Researcher: This site on a DUF4440 domain-containing protein from Nocardia mixes hydrophobic side chains with charges of both signs, so a binder has to cover greasy surface without stranding charged groups away from water.

The target is: MSADEARLLELLDAQTAAWAAGDGVAFAATFTEDADFVSVIGEFVRGRARLAEVMQQGFDGFMKGTRLSSPRETTIRFPAPDVAVLVTNGVCVLRDGANTCRSEDLSIQTRTAVRVNGQWLFTSFQNTRIRSAP

The starting nanobody is: QLQLVESGGGLVQPGGSLRLSCEASGFTISGFILGWYRQAPGKQRELVAFIDPYGSTNYADSVKGRFTISRDNAKNTVYLQMNSLRPEDTAIYYCAAAYIDSGTPIQYWGKGTPVTVSS

Co-folded model of the target and the binder:
Amino acid sequence: MSADEARLLELLDAQTAAWAAGDGVAFAATFTEDADFVSVIGEFVRGRARLAEVMQQGFDGFMKGTRLSSPRETTIRFPAPDVAVLVTNGVCVLRDGANTCRSEDLSIQTRTAVRVNGQWLFTSFQNTRIRSAP
Amino acid sequence: QLQLVESGGGLVQPGGSLRLSCEASGFTISGFILGWYRQAPGKQRELVAFIDPYGSTNYADSVKGRFTISRDNAKNTVYLQMNSLRPEDTAIYYCAAAYIDSGTPIQYWGKGTPVTVSS
């Protein structure tokens, strides 16, 4: 595992920790100021500041006490030295003390990360709900 | 148009009961977390109860044992059965919906239905 891959996995872990803590500012801090966040139903949240507000509203309400699962699989590619593309497959929001995902809750997610001044941050996120295969 | 419409509010004596309904139009509630918030005069809006797509429920401590949330996906409706009502339950009650695992907190809000509990 390269040093850059290790930094990116730490960034993913920071998101998971922020979610478990219910901390919208900490969650959004894993993103660049101008990041684009697209939810599983196509909601488009632009910018770190707005994302922090939106996430905090969730953590104060329907997302209270939830955790993010570990992905079943993570892939990381570097299309350029300061650009990474991550795919996390088989993730869900865990509710009511659950430790495993329901199959109908599974998502696959794509993130783009950039390195600026030696620091990796996510600059885009998109979430897709995995459907059952025919 | 996507909307949530509450009904069933009104004036009731302490110890009485009301059943609130919230019907969604323009979207199907399957896959959504549905819930109720309330806001009393001079207070911040607070979460009362919510129910996920699988029937799992959550209640504020102040209403546990007195209120029951339920959903009927075929009727595209969520309900709040409120029993043993107290004057402190007086508020405007708002229906809210958020898609499960969307990463955003509330996509739709109702306009609210007033509930007054007084002798």

How do they meet?

Modeller: The structures, and every verdict on binding, are computed rather than measured. Numbering is sequential along each chain, not an antibody scheme. The target's loop residue Phe62 lies against binder Ile33, Tyr37, Leu47, Phe50, Ala98 and Ile106. Binder CDR2 reaches target Asp96, Arg102 and Asp105, while CDR3 extends over target Val40, Ile41, Glu43 and Val54. Each candidate is built on, and compared with, the incumbent, the best design so far.

Researcher: Y99T replaces a CDR3 tyrosine resting on target Val40 and Ile41. Is it worth synthesizing for tighter binding?

Modeller: No, it is predicted to bind worse. Thr99 keeps target Ile41 but loses Val40, which binder Asp101 now touches. Threonine probably covers too little of this hydrophobic loop, so the starting design stays.

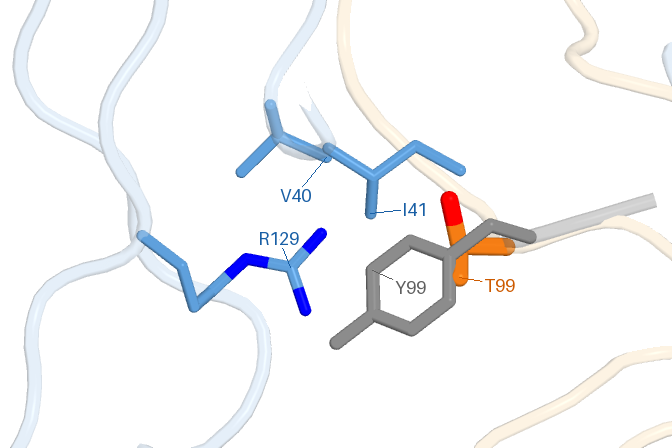
Y99T beside target Val40, Ile41 and Arg129, with the old side chain gray, the new one orange and target residues blue. Throughout, dashed lines are the polar contacts of just the one model drawn; the text follows the consensus of the predictions, so the two can differ.

Researcher: P53T changes a CDR2 proline with no stable target contact. What is the consequence?

Modeller: Decline, as modelled. Thr53 finds no steady partner either, but the binder shifts, losing hydrogen bonds from its Ser56 to target Asp96 and its Thr104 to target Glu43. Proline may help hold the loop's shape.

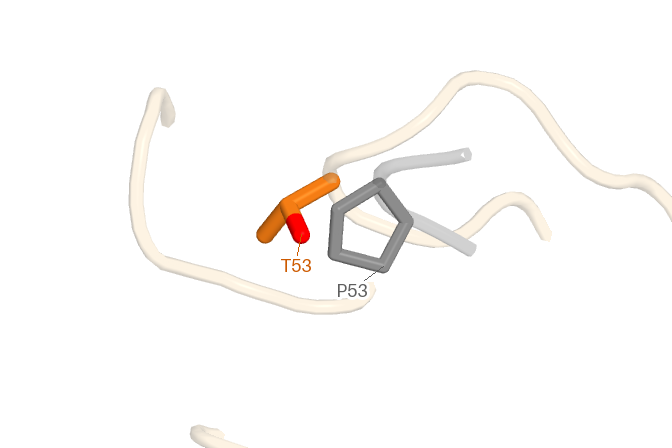
P53T, with no target residue near enough to be drawn.

Researcher: In CDR3, Ile100 hydrogen-bonds to target Arg129 through the backbone. Does I100K make it bind better?

Modeller: Yes, predicted binding goes up, and this candidate becomes the incumbent. Lys100 keeps that bond and adds a salt bridge to target Asp105. The pairing plausibly outweighs the cost of sitting near the target's positive Arg95.

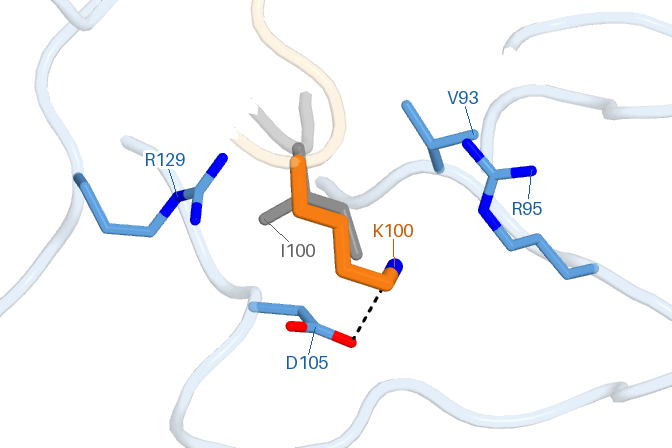
I100K with target Val93, Arg95, Asp105 and Arg129.

Researcher: Gly35 in CDR1 only grazes target Phe62. Would G35L be worth making?

Modeller: No, it is expected to bind far worse. No reliable bound arrangement emerges, so there are no contacts to interpret. Leucine may take up room that the target's ring needs.

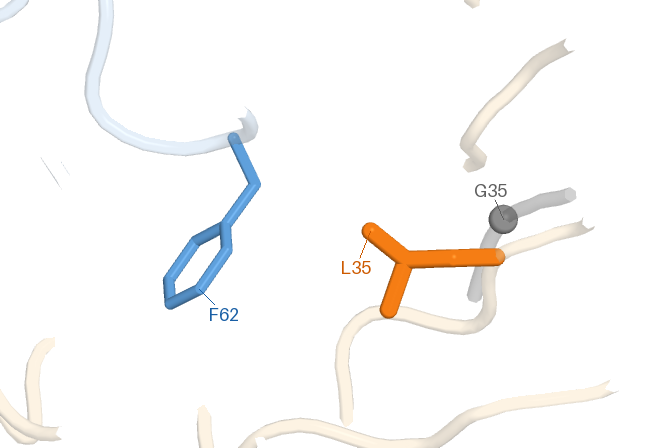
G35L beside target Phe62.

Researcher: Y99V returns to the binder tyrosine covering target Val40 and Ile41. A verdict on its effect?

Modeller: Decline, and a large one in the prediction. Val99 holds only target Ile41, and binder Tyr54 stops packing against target Asp105. Since valine and threonine both fall short, the position seems to need more reach than a small branched side chain offers.

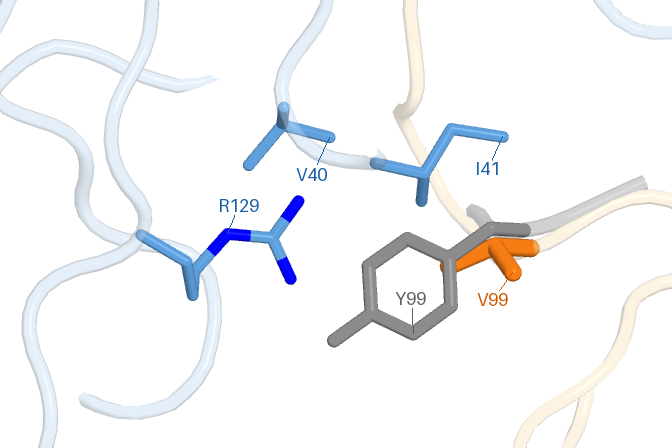
Y99V with target Val40, Ile41 and Arg129.

Researcher: G35W puts an aromatic ring where the binder's glycine brushes target Phe62. Does binding improve?

Modeller: No, computed binding is far worse, and the binder cannot be placed with confidence. Any benefit from pairing aromatic rings is probably defeated by tryptophan's bulk.

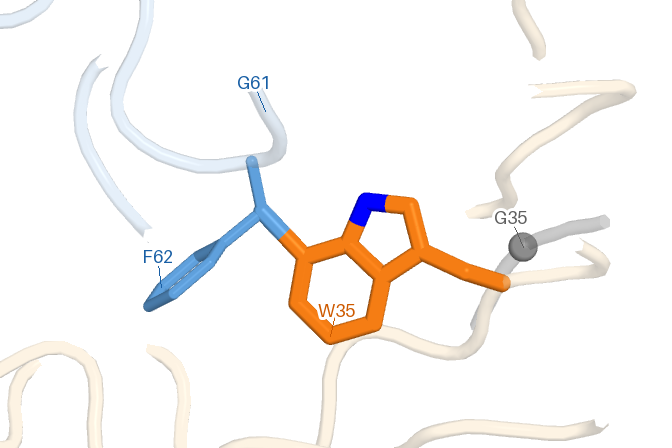
G35W with target Gly61 and Phe62.

Researcher: Ser102 in CDR3 lightly touches target Ser39 and Val40. Should I synthesize S102G for a tighter binder?

Modeller: No, the prediction is weaker binding. Gly102 skims target Val40 and Ile41. Binder Asp101 gains a salt bridge to target Arg129, but binder Lys100 loses its backbone bond there, and binder Thr104 its bond to target Glu43. Glycine may let the loop rearrange.

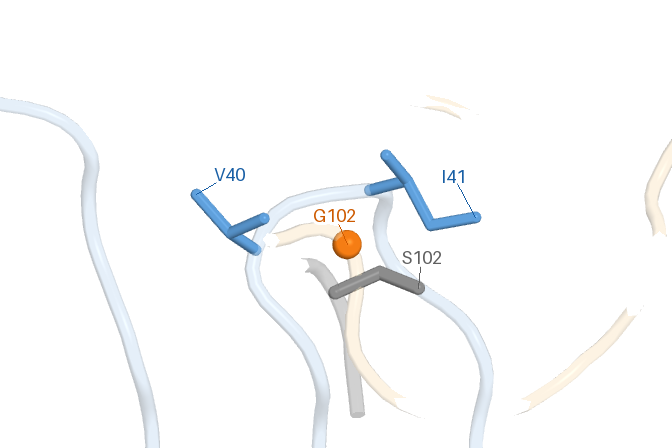
S102G beside target Val40 and Ile41.

Researcher: S102D puts a charge on that same spot by target Ser39 and Val40. In a word?

Modeller: Decline, by the computation. Asp102 sits against target Val40 and hydrogen-bonds to its backbone, but binder Thr104 loses target Glu43 and Val54. The local gain apparently costs more farther along the loop.

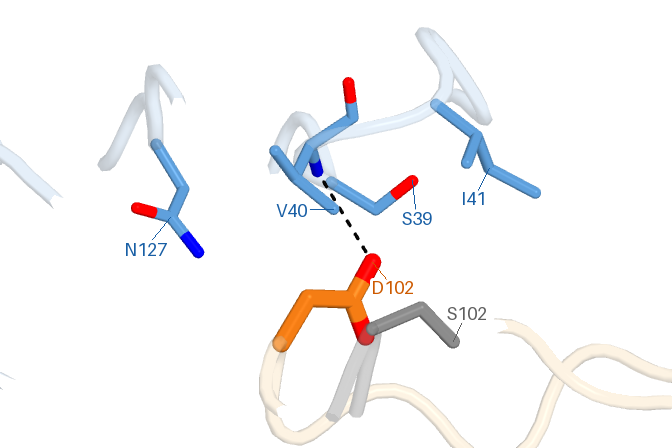
S102D with target Ser39, Val40, Ile41 and Asn127.

Researcher: G35V gives a branched side chain to the binder glycine at the edge of target Phe62. Does that bind better?

Modeller: No, it is predicted to bind far worse. Val35 does contact target Phe62, but the framework's Tyr37 and Leu47 lose that ring. Together with leucine and tryptophan, this suggests that the space glycine leaves is part of the pocket.

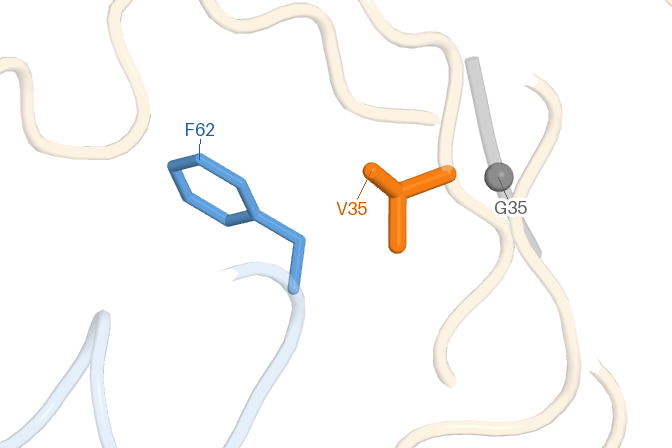
G35V next to target Phe62.

Researcher: Ala96 in CDR3 also makes only glancing contact with target Phe62. Is A96L worth synthesizing?

Modeller: No, modelled binding is much weaker. Leu96 still hardly meets the ring, and the binder shifts: its Tyr37 picks up bonds to the backbone of target Gly61 and Phe62, while its Leu47 loses both residues. Crowding is a likely cause. The incumbent still carries only I100K.

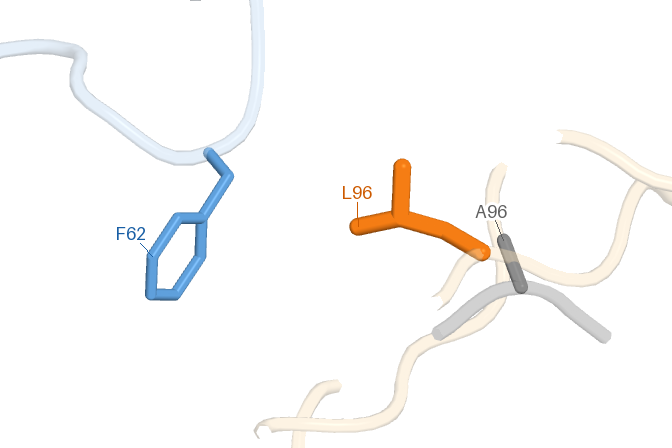
A96L beside target Phe62.

Researcher: T104F and P105F come together in CDR3. Thr104 hydrogen-bonds to target Glu43 and lies against it and Val54, and Pro105 also touches target Val54. A verdict on the pair?

Modeller: Improvement, in predicted binding, and both substitutions join the incumbent. Phe104 nestles against target Trp19, Val54, Met55, Gly58, Phe59 and Met63, while Phe105 covers target Glu43, Val45 and Val54. Burying this largely hydrophobic surface probably repays the lost hydrogen bond, though neither substitution can be credited alone.

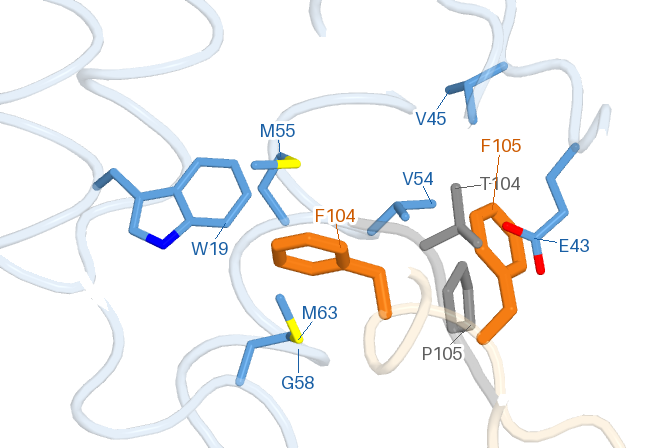
T104F and P105F with target Trp19, Glu43, Val45, Val54, Met55, Gly58 and Met63.

Researcher: Ile33 in CDR1 now touches target Phe62 and Arg95. Does I33W strengthen binding?

Modeller: No, computed binding drops sharply. Trp33 keeps both partners, but binder Asp52 loses target Arg95 and binder Tyr54 loses target Asp105. The large ring may push CDR2 out of place.

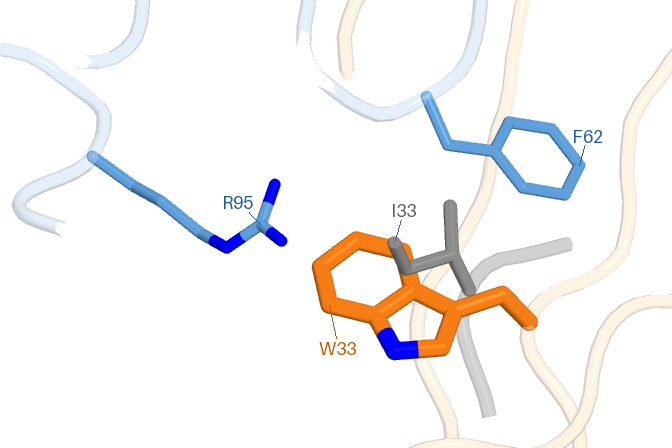
I33W with target Phe62 and Arg95.

Researcher: Take I33P with F105Y, replacing that isoleucine on target Phe62 and Arg95, and the phenylalanine on target Glu43, Val45 and Val54. Is this candidate worth making?

Modeller: No, it is expected to bind far worse. Pro33 retains only target Phe62, Tyr105 trades target Val45 for Ile41, and binder Tyr54 again loses target Asp105. Proline could distort the backbone, or the hydroxyl could suit the patch poorly; their effects cannot be separated.

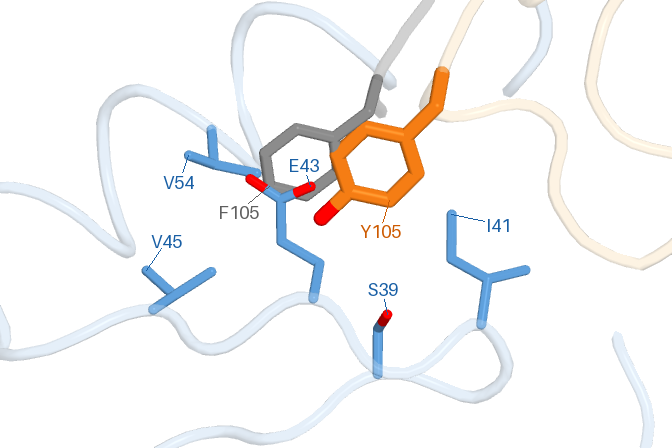
F105Y with target Ser39, Ile41, Glu43, Val45 and Val54.

Researcher: Asn58 in CDR2 just reaches target Lys64. How would you sum up the effect of N58D?

Modeller: None; predicted binding is about the same, so the incumbent stays. Asp58 lies against target Lys64 and forms a salt bridge, but the cost of pulling water off the charges may cancel the gain.

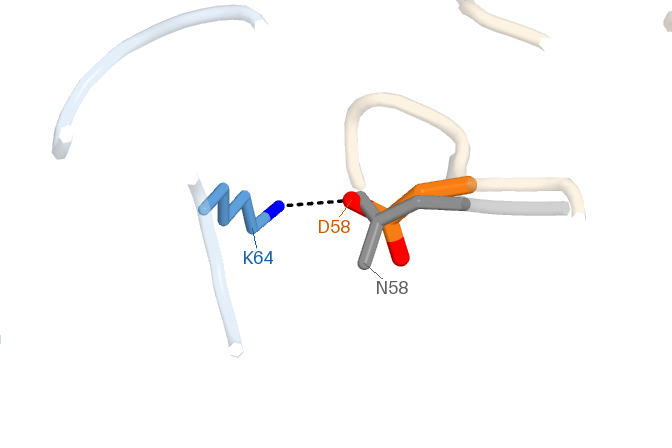
N58D beside target Lys64.

Researcher: Y54Q and Y59N both alter CDR2. Tyr54 contacts target Arg102 and Asp105, hydrogen-bonding to the latter, and Tyr59 grazes target Lys64. Does the pair bind better?

Modeller: No, modelled binding stays about the same, and neither is kept. Gln54 touches and hydrogen-bonds to target Arg102, while Asn59 remains at the fringe of target Lys64. One polar contact may be standing in for another.

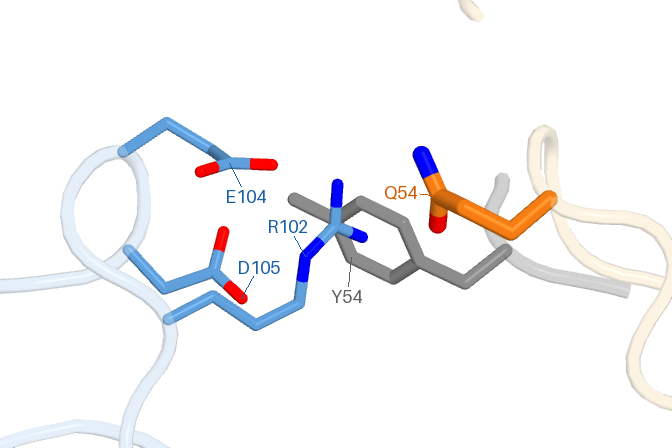
Y54Q with target Arg102, Glu104 and Asp105.

Researcher: Gln107 in CDR3 hydrogen-bonds to target Glu43. Is Q107L worth synthesizing if I want tighter binding?

Modeller: Yes, likely so: predicted binding improves, and it becomes the incumbent. Leu107 itself has no lasting target contact. Elsewhere, binder Asn58 and the Tyr59 backbone gain hydrogen bonds to target Lys64, and binder Tyr54 switches from target Asp105 to Glu104. The local contacts don't explain the gain.

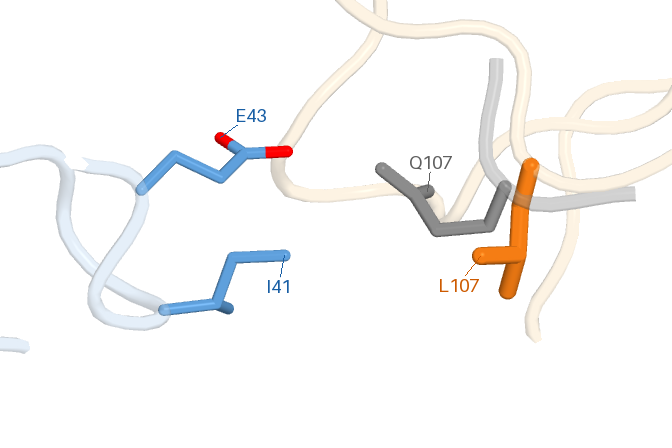
Q107L with target Ile41 and Glu43.

Researcher: Which design comes out best overall?

Modeller: The one carrying I100K, T104F, P105F and Q107L. It is predicted to bind far better than the start, with a confidently modelled interface.

Its sequence is: QLQLVESGGGLVQPGGSLRLSCEASGFTISGFILGWYRQAPGKQRELVAFIDPYGSTNYADSVKGRFTISRDNAKNTVYLQMNSLRPEDTAIYYCAAAYKDSGFFILYWGKGTPVTVSS

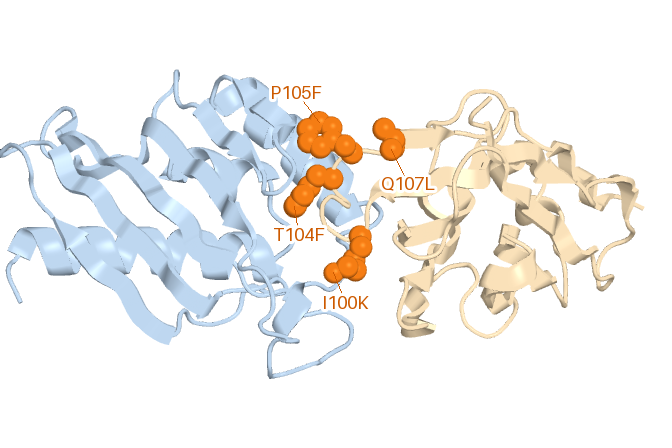
The whole final complex, with the target pale blue, the binder pale orange and side chains that differ from the start as orange spheres.

Researcher: So what does this target want from a binder?

Modeller: The predictions favor a hydrophobic pocket for target Phe62, lined by binder Ile33, Tyr37, Leu47, Phe50, Ala96, Ala98 and Ile106, with Gly35 leaving room. In CDR3 they favor phenylalanines at 104 and 105, taken together, over the patch around target Val54, a tyrosine at 99 against target Ile41, and a lysine at 100 to pair with target Asp105. Leucine is preferred to glutamine at binder position 107, for unclear reasons. Binder positions 54, 58 and 59 tolerate the polar substitutions tried, without gain.

On the binder, the predictions argue against enlarging Gly35 or Ala96, shrinking Tyr99, putting tryptophan at 33, or combining I33P with F105Y, and they favor keeping Pro53 and Ser102. A new hydrogen bond or salt bridge does not by itself mean better predicted binding, so weigh it against what the rest of the interface gives up.